Editing a minibinder against a HicB-like antitoxin

The target is a bacterial HicB-like antitoxin domain-containing protein.

Target sequence: MESSIRKVKMRQVLTARIFQEDNWFVAQCLEVDVASQGETETEALNNLQEALELHFEPPCATVIPQLQKIEVEINAA

Starting binder: SVKNLDFRMRFKFRAAGNELAFMATSPEEIEREAEELIKELEKAGNKEAVEEVRRQLKERVKLFEKAKKYMEEYRASLQ

In silico complex, binder last:
């Protein structure tokens, strides 16, 4: 059995703007050009969080030390 | 260096107890994803779900266009 190891998340504070169109809510991230939608504000925000997590996962290699001693130099573009 | 990222919007279509989630950068991508779902629903013989997805598609393209326009206006205001 494996899978009791928790991943360390990179913490990032992002800003969302929400607006309503008919029965839909749209949540837009202001720092990255990503948006989402839902039938409620909460759903739209949850979907936005999922979209942002997918946006940052993929081959953009981000080394996040989760152990005790880690030195990282990241050239953020 | 400055990176420009295309506007992207996450959608969730729900029909017949199924959920399809995807990211789209254009109305054409939204339409393509919806047509793939429609093909599956047609194979299952669920005409009512097909109609539901088609109705949602019109609303989702409108949402995409409005969200994209708002983001473009926001970015312009930062210059």
């Amino acid at each position: 059995m494996e899978s009791s190891i928790r991943k360390v998340k990179m913490r990032q504070v992002l800003t969302a703007r929400i607006f309503q169109e008919d029965n839909w809510f749209v949540a837009q991230c202001l720092e990255v050009d990503v948006a989402s939608q839902g039938e409620t504000e909460t759903e739209a925000l949850n979907n936005l969080q999922e979209a942002l997590e997918l946006h940052f996962e993929p081959p953009c290699a981000t080394v996040i030390p989760q152990l005790q001693k880690i030195e990282v130099e990241i050239n953020a573009a | 260096s400055v990176k420009n990222l295309d506007f992207r919007m996450r959608f969730k279509f729900r029909a017949a107890g199924n959920e399809l989630a995807f990211m789209a950068t254009s109305p054409e991508e939204i339409e393509r994803e919806a047509e793939e779902l429609i093909k599956e629903l047609e194979k299952a013989g669920n005409k009512e779900a097909v109609e539901e997805v088609r109705r949602q598609l019109k609303e989702r393209v409108k949402l995409f266009e409005k969200a994209k326009k708002y983001m473009e206006e926001y970015r312009a205001s930062l210059q």

All structures and outcomes here are computed predictions, and none has been confirmed by experiment.

Step 1 makes two binder edits, D6Y and R10H. Loop residue D6 grazes target D33, while R10, on the first strand, pairs backbones with target A35, rests on A51 and forms a salt bridge with E50. According to the prediction, the pair makes the binder about equally good at holding the target, and neither edit is kept. Y6 still only grazes. H10 loses the salt bridge but gains hydrogen bonds to target S36 and Q37, perhaps an even trade.

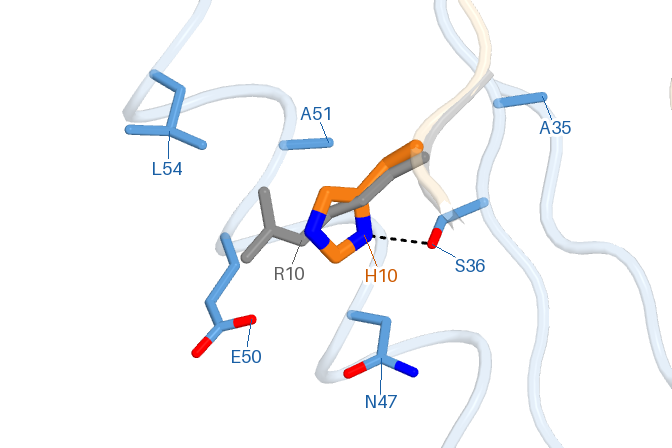
R10H near target A35, S36, E50 and A51, with the old side chain gray, the new one orange and target residues blue. These views use one predicted model apiece and draw its polar contacts as dashes; the text goes by what most predictions agree on, which may be fewer bonds.

Step 2 tries F11W and K66L. Strand residue F11 lies against target Q37, and K66, on the second helix, touches target F19 and pairs with E21. The predicted effect is weaker engagement than in the best design so far. The complex is too uncertain to read, so either the larger ring or the lost charge could be responsible.

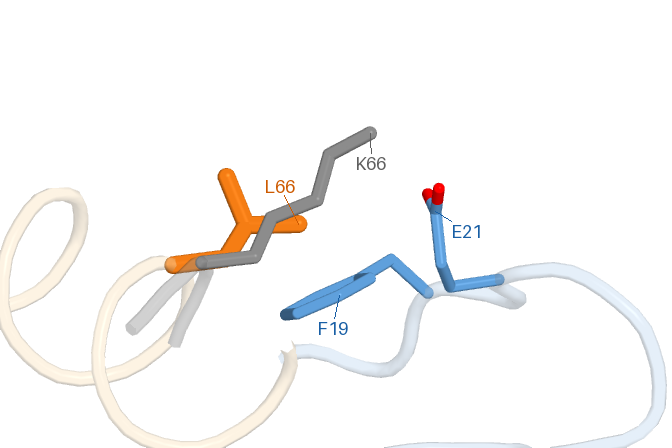
K66L beside target F19 and E21.

Step 3 combines M9Y and L63I. Strand residue M9 covers target V26, A35, S36 and Q37, and helix residue L63 meets target E21, W24, V26 and Q37. When these edits are introduced, modelled binding declines. Again no reliable placement emerges. A rigid ring or a beta-branched side chain may fit this shared patch poorly.

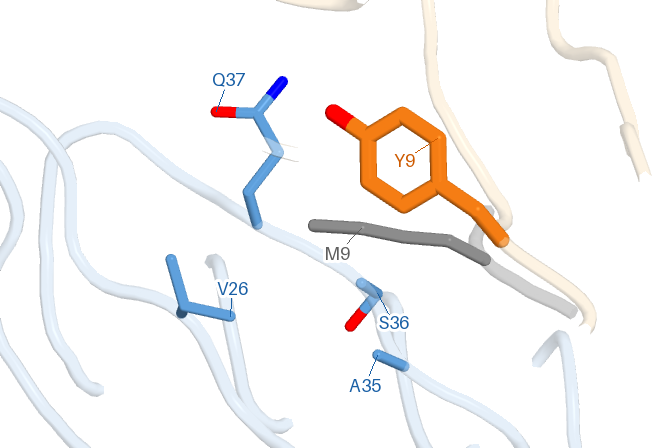
M9Y with target V26, A35, S36 and Q37.

Step 4 is R10L alone, removing the arginine that bridges to target E50 and touches A51. Judged against the best design so far, the variant's predicted hold is firmer, and R10L is carried forward. L10 keeps the backbone pairing with target A35, adds backbone hydrogen bonds to S36 and Q37, and nestles against N47, E50 and A51. A compact hydrophobic side chain may let the binder's strand settle closer, which seems worth more than the salt bridge.

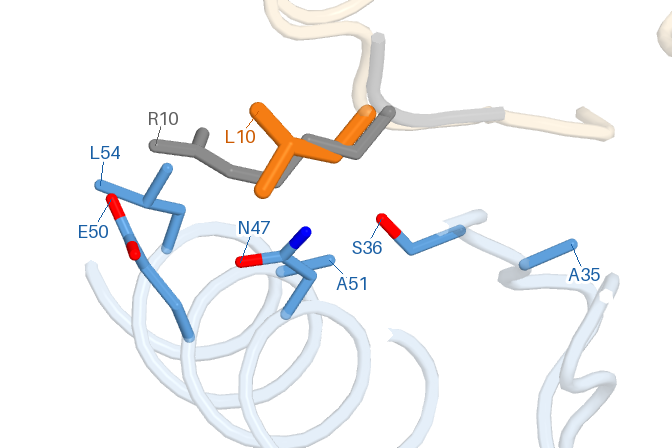
R10L among target A35, S36, N47, E50 and A51.

Step 5 pairs L63D with R75A. L63 sits on the patch around target W24 and V26, while R75, further along the helix, bonds to the target's L30–E31 loop backbone and pairs with D33. It would seem that the edits leave predicted affinity far lower. There is no dependable structure to inspect, but putting an acid on a greasy patch near target E21 and deleting a salt bridge are both plausible costs.

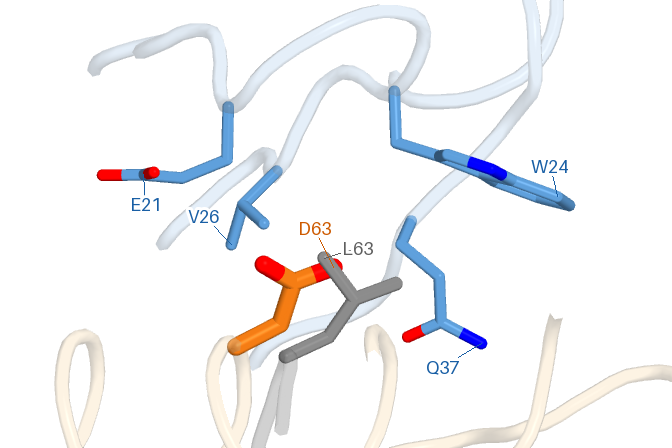
L63D with target E21, W24, V26 and Q37.

Step 6 brings K12S and R60E. Strand residue K12 hydrogen-bonds to target N47 and pairs with E50, and helix residue R60 leans on target W24. The prediction is that the binder becomes worse at holding the target. S12 merely brushes target Q37, E60 finds no steady partner, and binder L10 loses its backbone bonds to target S36 and Q37. Trading away positive side chains probably suits this acidic target badly, though the edits cannot be separated.

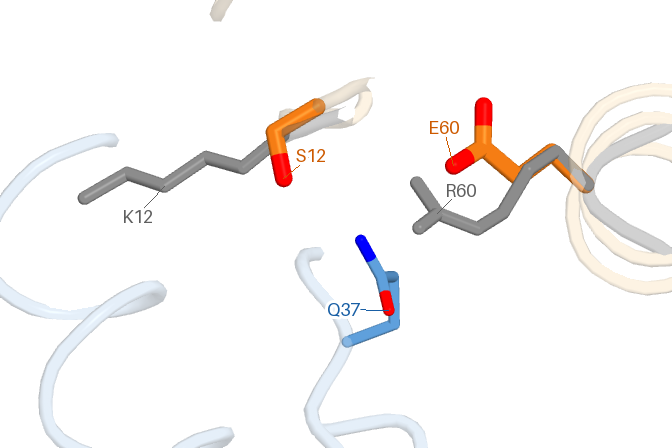
K12S and R60E near target Q37, with the old binder laid onto the new pose.

Step 7 introduces L20Y and M71Q. L20, on the second strand, has no steady target contact, and helix residue M71 rests on target D33. The computed effect is greatly improved engagement, and both edits join the best design so far. Q71 hydrogen-bonds to target Q28, D33 and the backbone of C29, so an amide appears to suit this polar corner better than methionine. Y20 stays off the target, but an indirect contribution cannot be excluded.

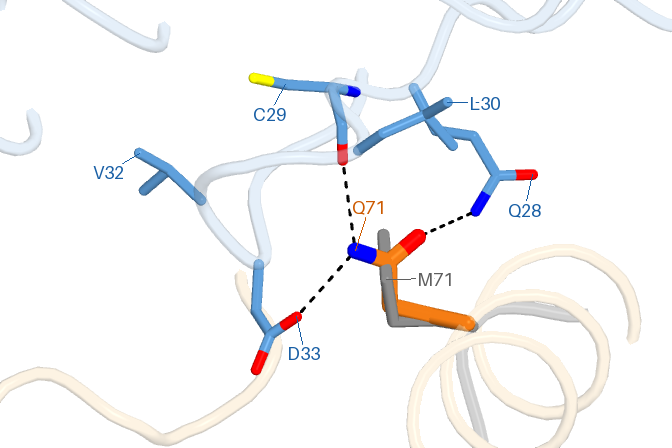
M71Q with target Q28, C29 and D33.

Step 8 tests D6N and Y70N. D6 is at the fringe by target D33, and helix residue Y70 lies against target R17 and F19. With these edits in place, predicted binding declines. N6 remains marginal. N70 hydrogen-bonds to target R17 and touches F19 and Q28, but binder L63 and A67 lose their packing on target V26 and F19, respectively. The aromatic ring may help seat the helix.

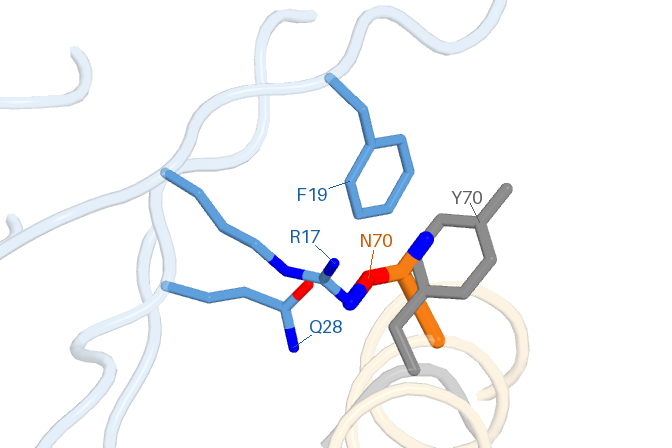
Y70N beside target R17, F19 and Q28.

Step 9 is A67Y, at a helix position where alanine touches target F19 and its backbone hydrogen-bonds to Q28. Compared with the best design so far, the modelled hold is much looser. Y67 reaches target A35 instead and loses both original contacts. The helix probably lies too close to the target here to accommodate a large ring.

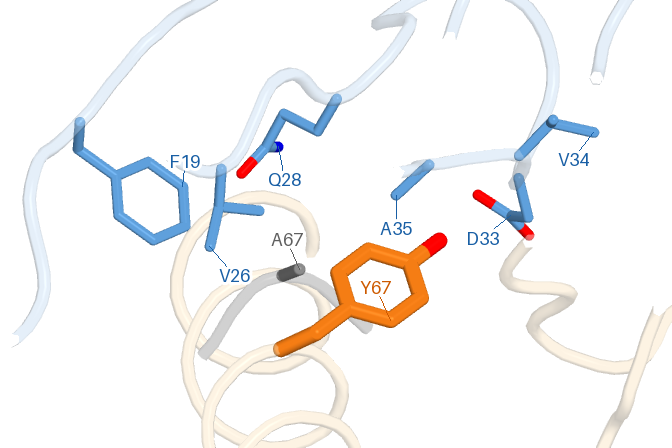
A67Y with target F19, Q28 and A35.

Step 10 joins M23Y and R75I. M23, on the second strand, touches target A51, and R75 bonds to the backbone of target E31 and pairs with D33. Predicted affinity appears to end up far lower. Y23 gains a hydrogen bond to the backbone of target A51 and packs on L54, but I75 hardly reaches D33, and binder Q71 loses its bond to target C29. Losing the arginine is the likelier cause, though it is not tested alone.

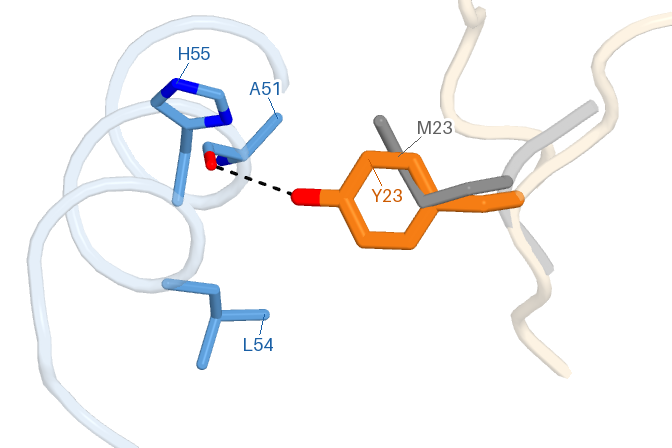
M23Y against target A51, L54 and H55.

Step 11 makes R60F and K66Y. R60 leans on target W24, while K66 touches target F19 and pairs with E21. According to the prediction, the binder now holds the target less well. F60 still meets W24, but Y66 only rests against E21, without the salt bridge or the F19 contact. Neighboring helix packing also thins, suggesting that rings are poor substitutes for at least one of these flexible, positive side chains.

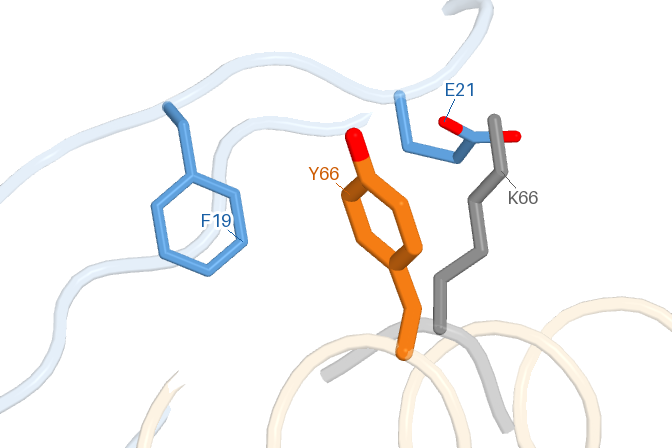
K66Y beside target F19 and E21.

Step 12 is Y74L, changing the helix tyrosine that lies on target L30. The predicted effect on engagement is a large drop. L74 still touches L30, and binder A67 loses contact with target F19. Those small changes hardly explain the size of the drop, though a broad ring may support this end of the helix better.

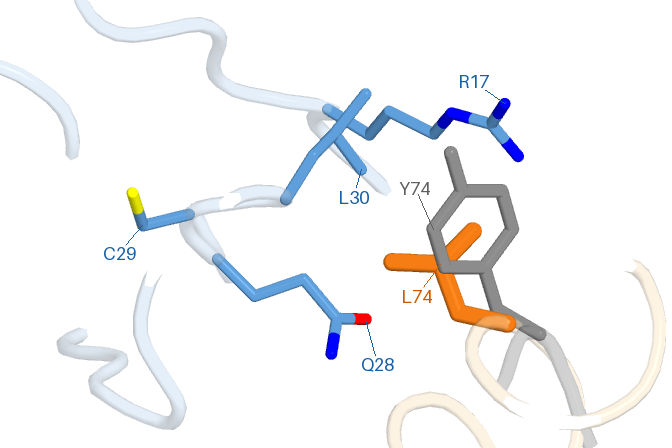
Y74L near target R17, Q28 and L30, with the old binder laid onto the new pose.

Step 13 tries F7L and E72V. Loop residue F7 covers target D33 and A35, and helix residue E72 has no lasting target contact. Once they are introduced, modelled binding improves, and both are carried forward. L7 adds target V34 to its contacts, and binder L5 now reaches target D33. Leucine may fit the target's strand more snugly. V72 stays off the interface, but removing an acid near an acidic target could also help.

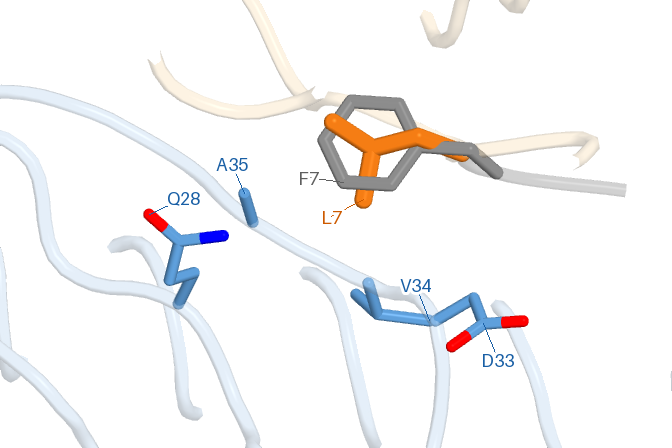
F7L along target D33, V34 and A35.

Step 14 is Y70D alone. Y70 stacks against target F19 and has a backbone-mediated hydrogen bond with R17. Set against the best design so far, the predicted hold is far looser. D70 forms a salt bridge with R17 and still touches F19, yet binder L7, L63 and K66 all lose some packing. As with asparagine, a new polar interaction seems unable to replace the ring.

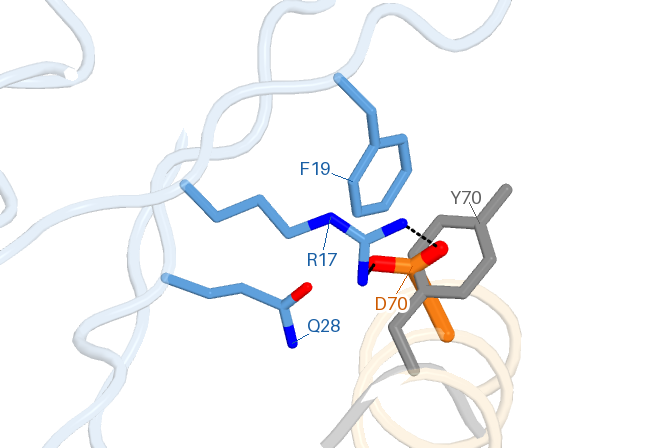
Y70D with target R17, F19 and Q28.

Step 15 takes R60F by itself. R60 now rests on target W24 and hydrogen-bonds to Q37. It would seem that the edit leaves computed affinity lower. F60 touches both residues but cannot make the hydrogen bond, and binder L5, L7 and Q56 lose contacts. Arginine probably suits this spot because it offers both a flat face and a polar tip.

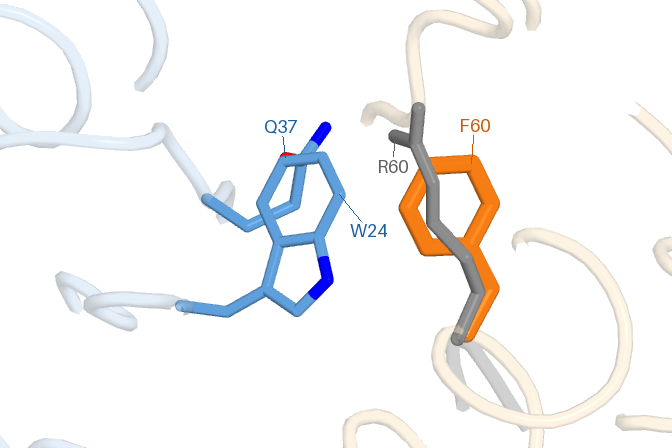
R60F beside target W24 and Q37.

Step 16 is L5I, in the loop where leucine touches target D33. The prediction makes the binder essentially no better or worse at holding the target, so L5 stays. I5 makes the same contact, suggesting that branching matters little at this edge.

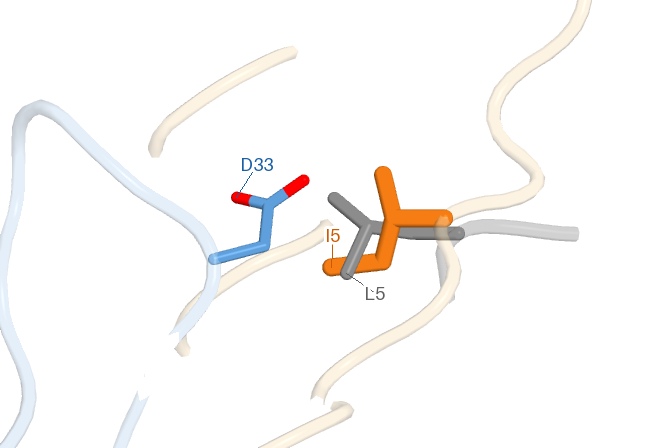
L5I next to target D33.

Step 17 combines D6N and Y70D, replacing the aspartate that skims target D33 and the tyrosine that meets target R17 and F19. Predicted engagement is sharply reduced. N6 is still peripheral, and D70 again pairs with R17 while binder L7 and L63 lose packing. Y70D alone is probably enough to account for this.

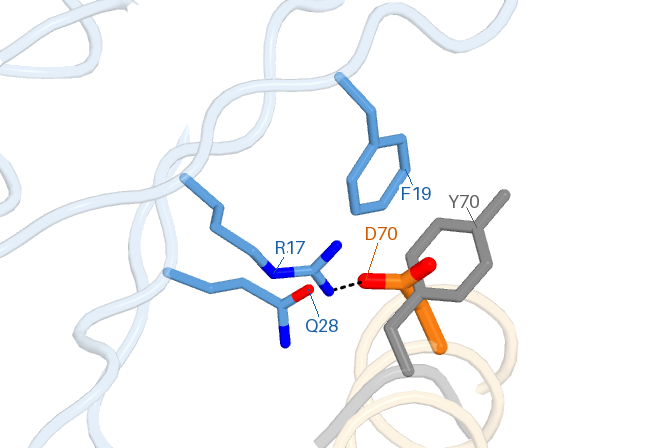
Y70D near target R17, F19 and Q28, in the variant that also carries D6N.

Step 18 pairs Q56K with Y70D. Helix residue Q56 touches target W24, and Y70 sits by target R17 and F19. When both go into the best design so far, predicted binding falls steeply. K56 keeps the W24 contact and adds a salt bridge to target E39. D70 pairs with R17 but leaves F19, and binder K66 loses its bridge to target E21. The added charge pairs apparently cannot make up for the missing ring.

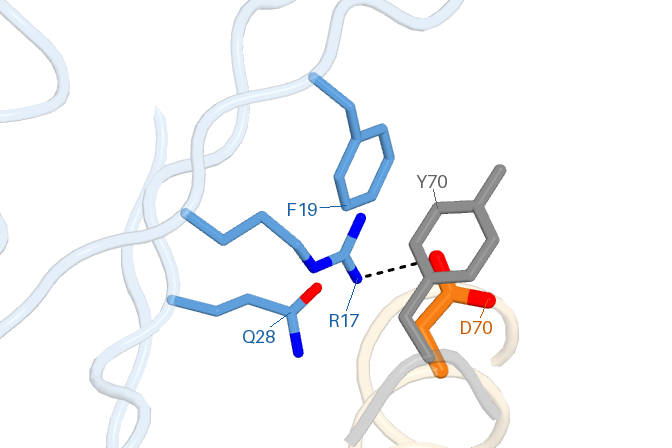
Y70D by target R17, F19 and Q28, in the variant that also carries Q56K.

Step 19 is L10M. L10 packs against target E50 and A51, with backbone bonds to A35, S36 and Q37. Judged against the best design so far, the modelled hold is much looser. M10 keeps the A35 pairing and touches S36, N47, E50 and A51, but the backbone bonds to S36 and Q37 vanish. Arginine lacked them too, while histidine and leucine made them, so long side chains may hold the strands apart. That only partly explains so large a loss.

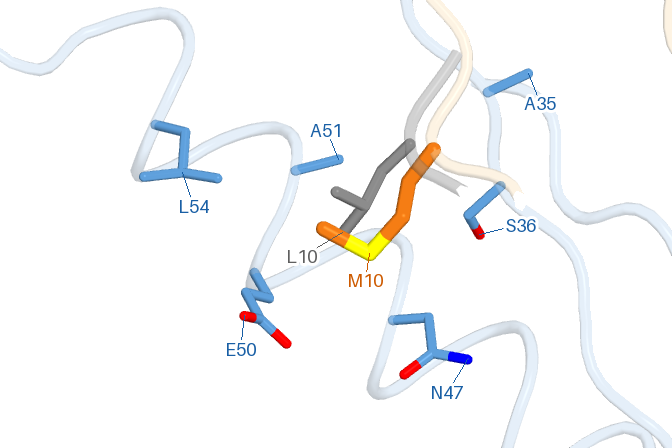
L10M among target A35, S36, N47, E50 and A51.

The best design overall comes from step 13. It carries F7L, R10L, L20Y, M71Q and E72V, and is predicted to bind far better than the start, with a confidently modelled interface.

Final binder: SVKNLDLRMLFKFRAAGNEYAFMATSPEEIEREAEELIKELEKAGNKEAVEEVRRQLKERVKLFEKAKKYQVEYRASLQ

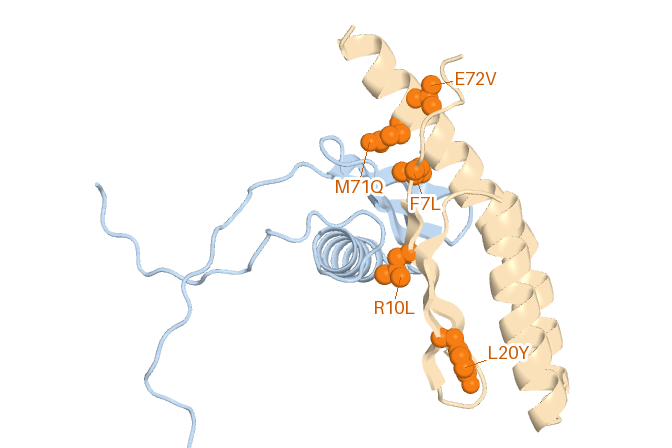
The whole final complex, with the target pale blue, the binder pale orange and side chains that differ from the start as orange spheres.

The predictions favor a binder that pairs a strand with the target's D33–Q37 strand and lays a helix across the neighboring surface. On the binder's strand, R8 and L10 supply the backbone bonds, with leucine the best residue tried at 10. L7 and M9 provide packing, and K12 and R14 meet target E50 and E43.

Along the binder's helix, the predictions favor hydrophobic L63 over target W24 and V26, a small residue at 67, and tyrosines at 70 and 74 against target F19 and L30. Around these go long polar side chains: R60 for target W24 and Q37, K66 for E21, Q71 for Q28 and D33, and R75 for D33 and the adjoining loop. Several of these preferences, like any benefit from Y20 or V72, rest on paired edits and are less certain.

The predictions argue against methionine at binder position 10, bulk at 67, and stripping the positive side chains that face the target. They also disfavor giving up the tyrosine at 70 or 74, even when the replacement keeps a contact or gains a salt bridge.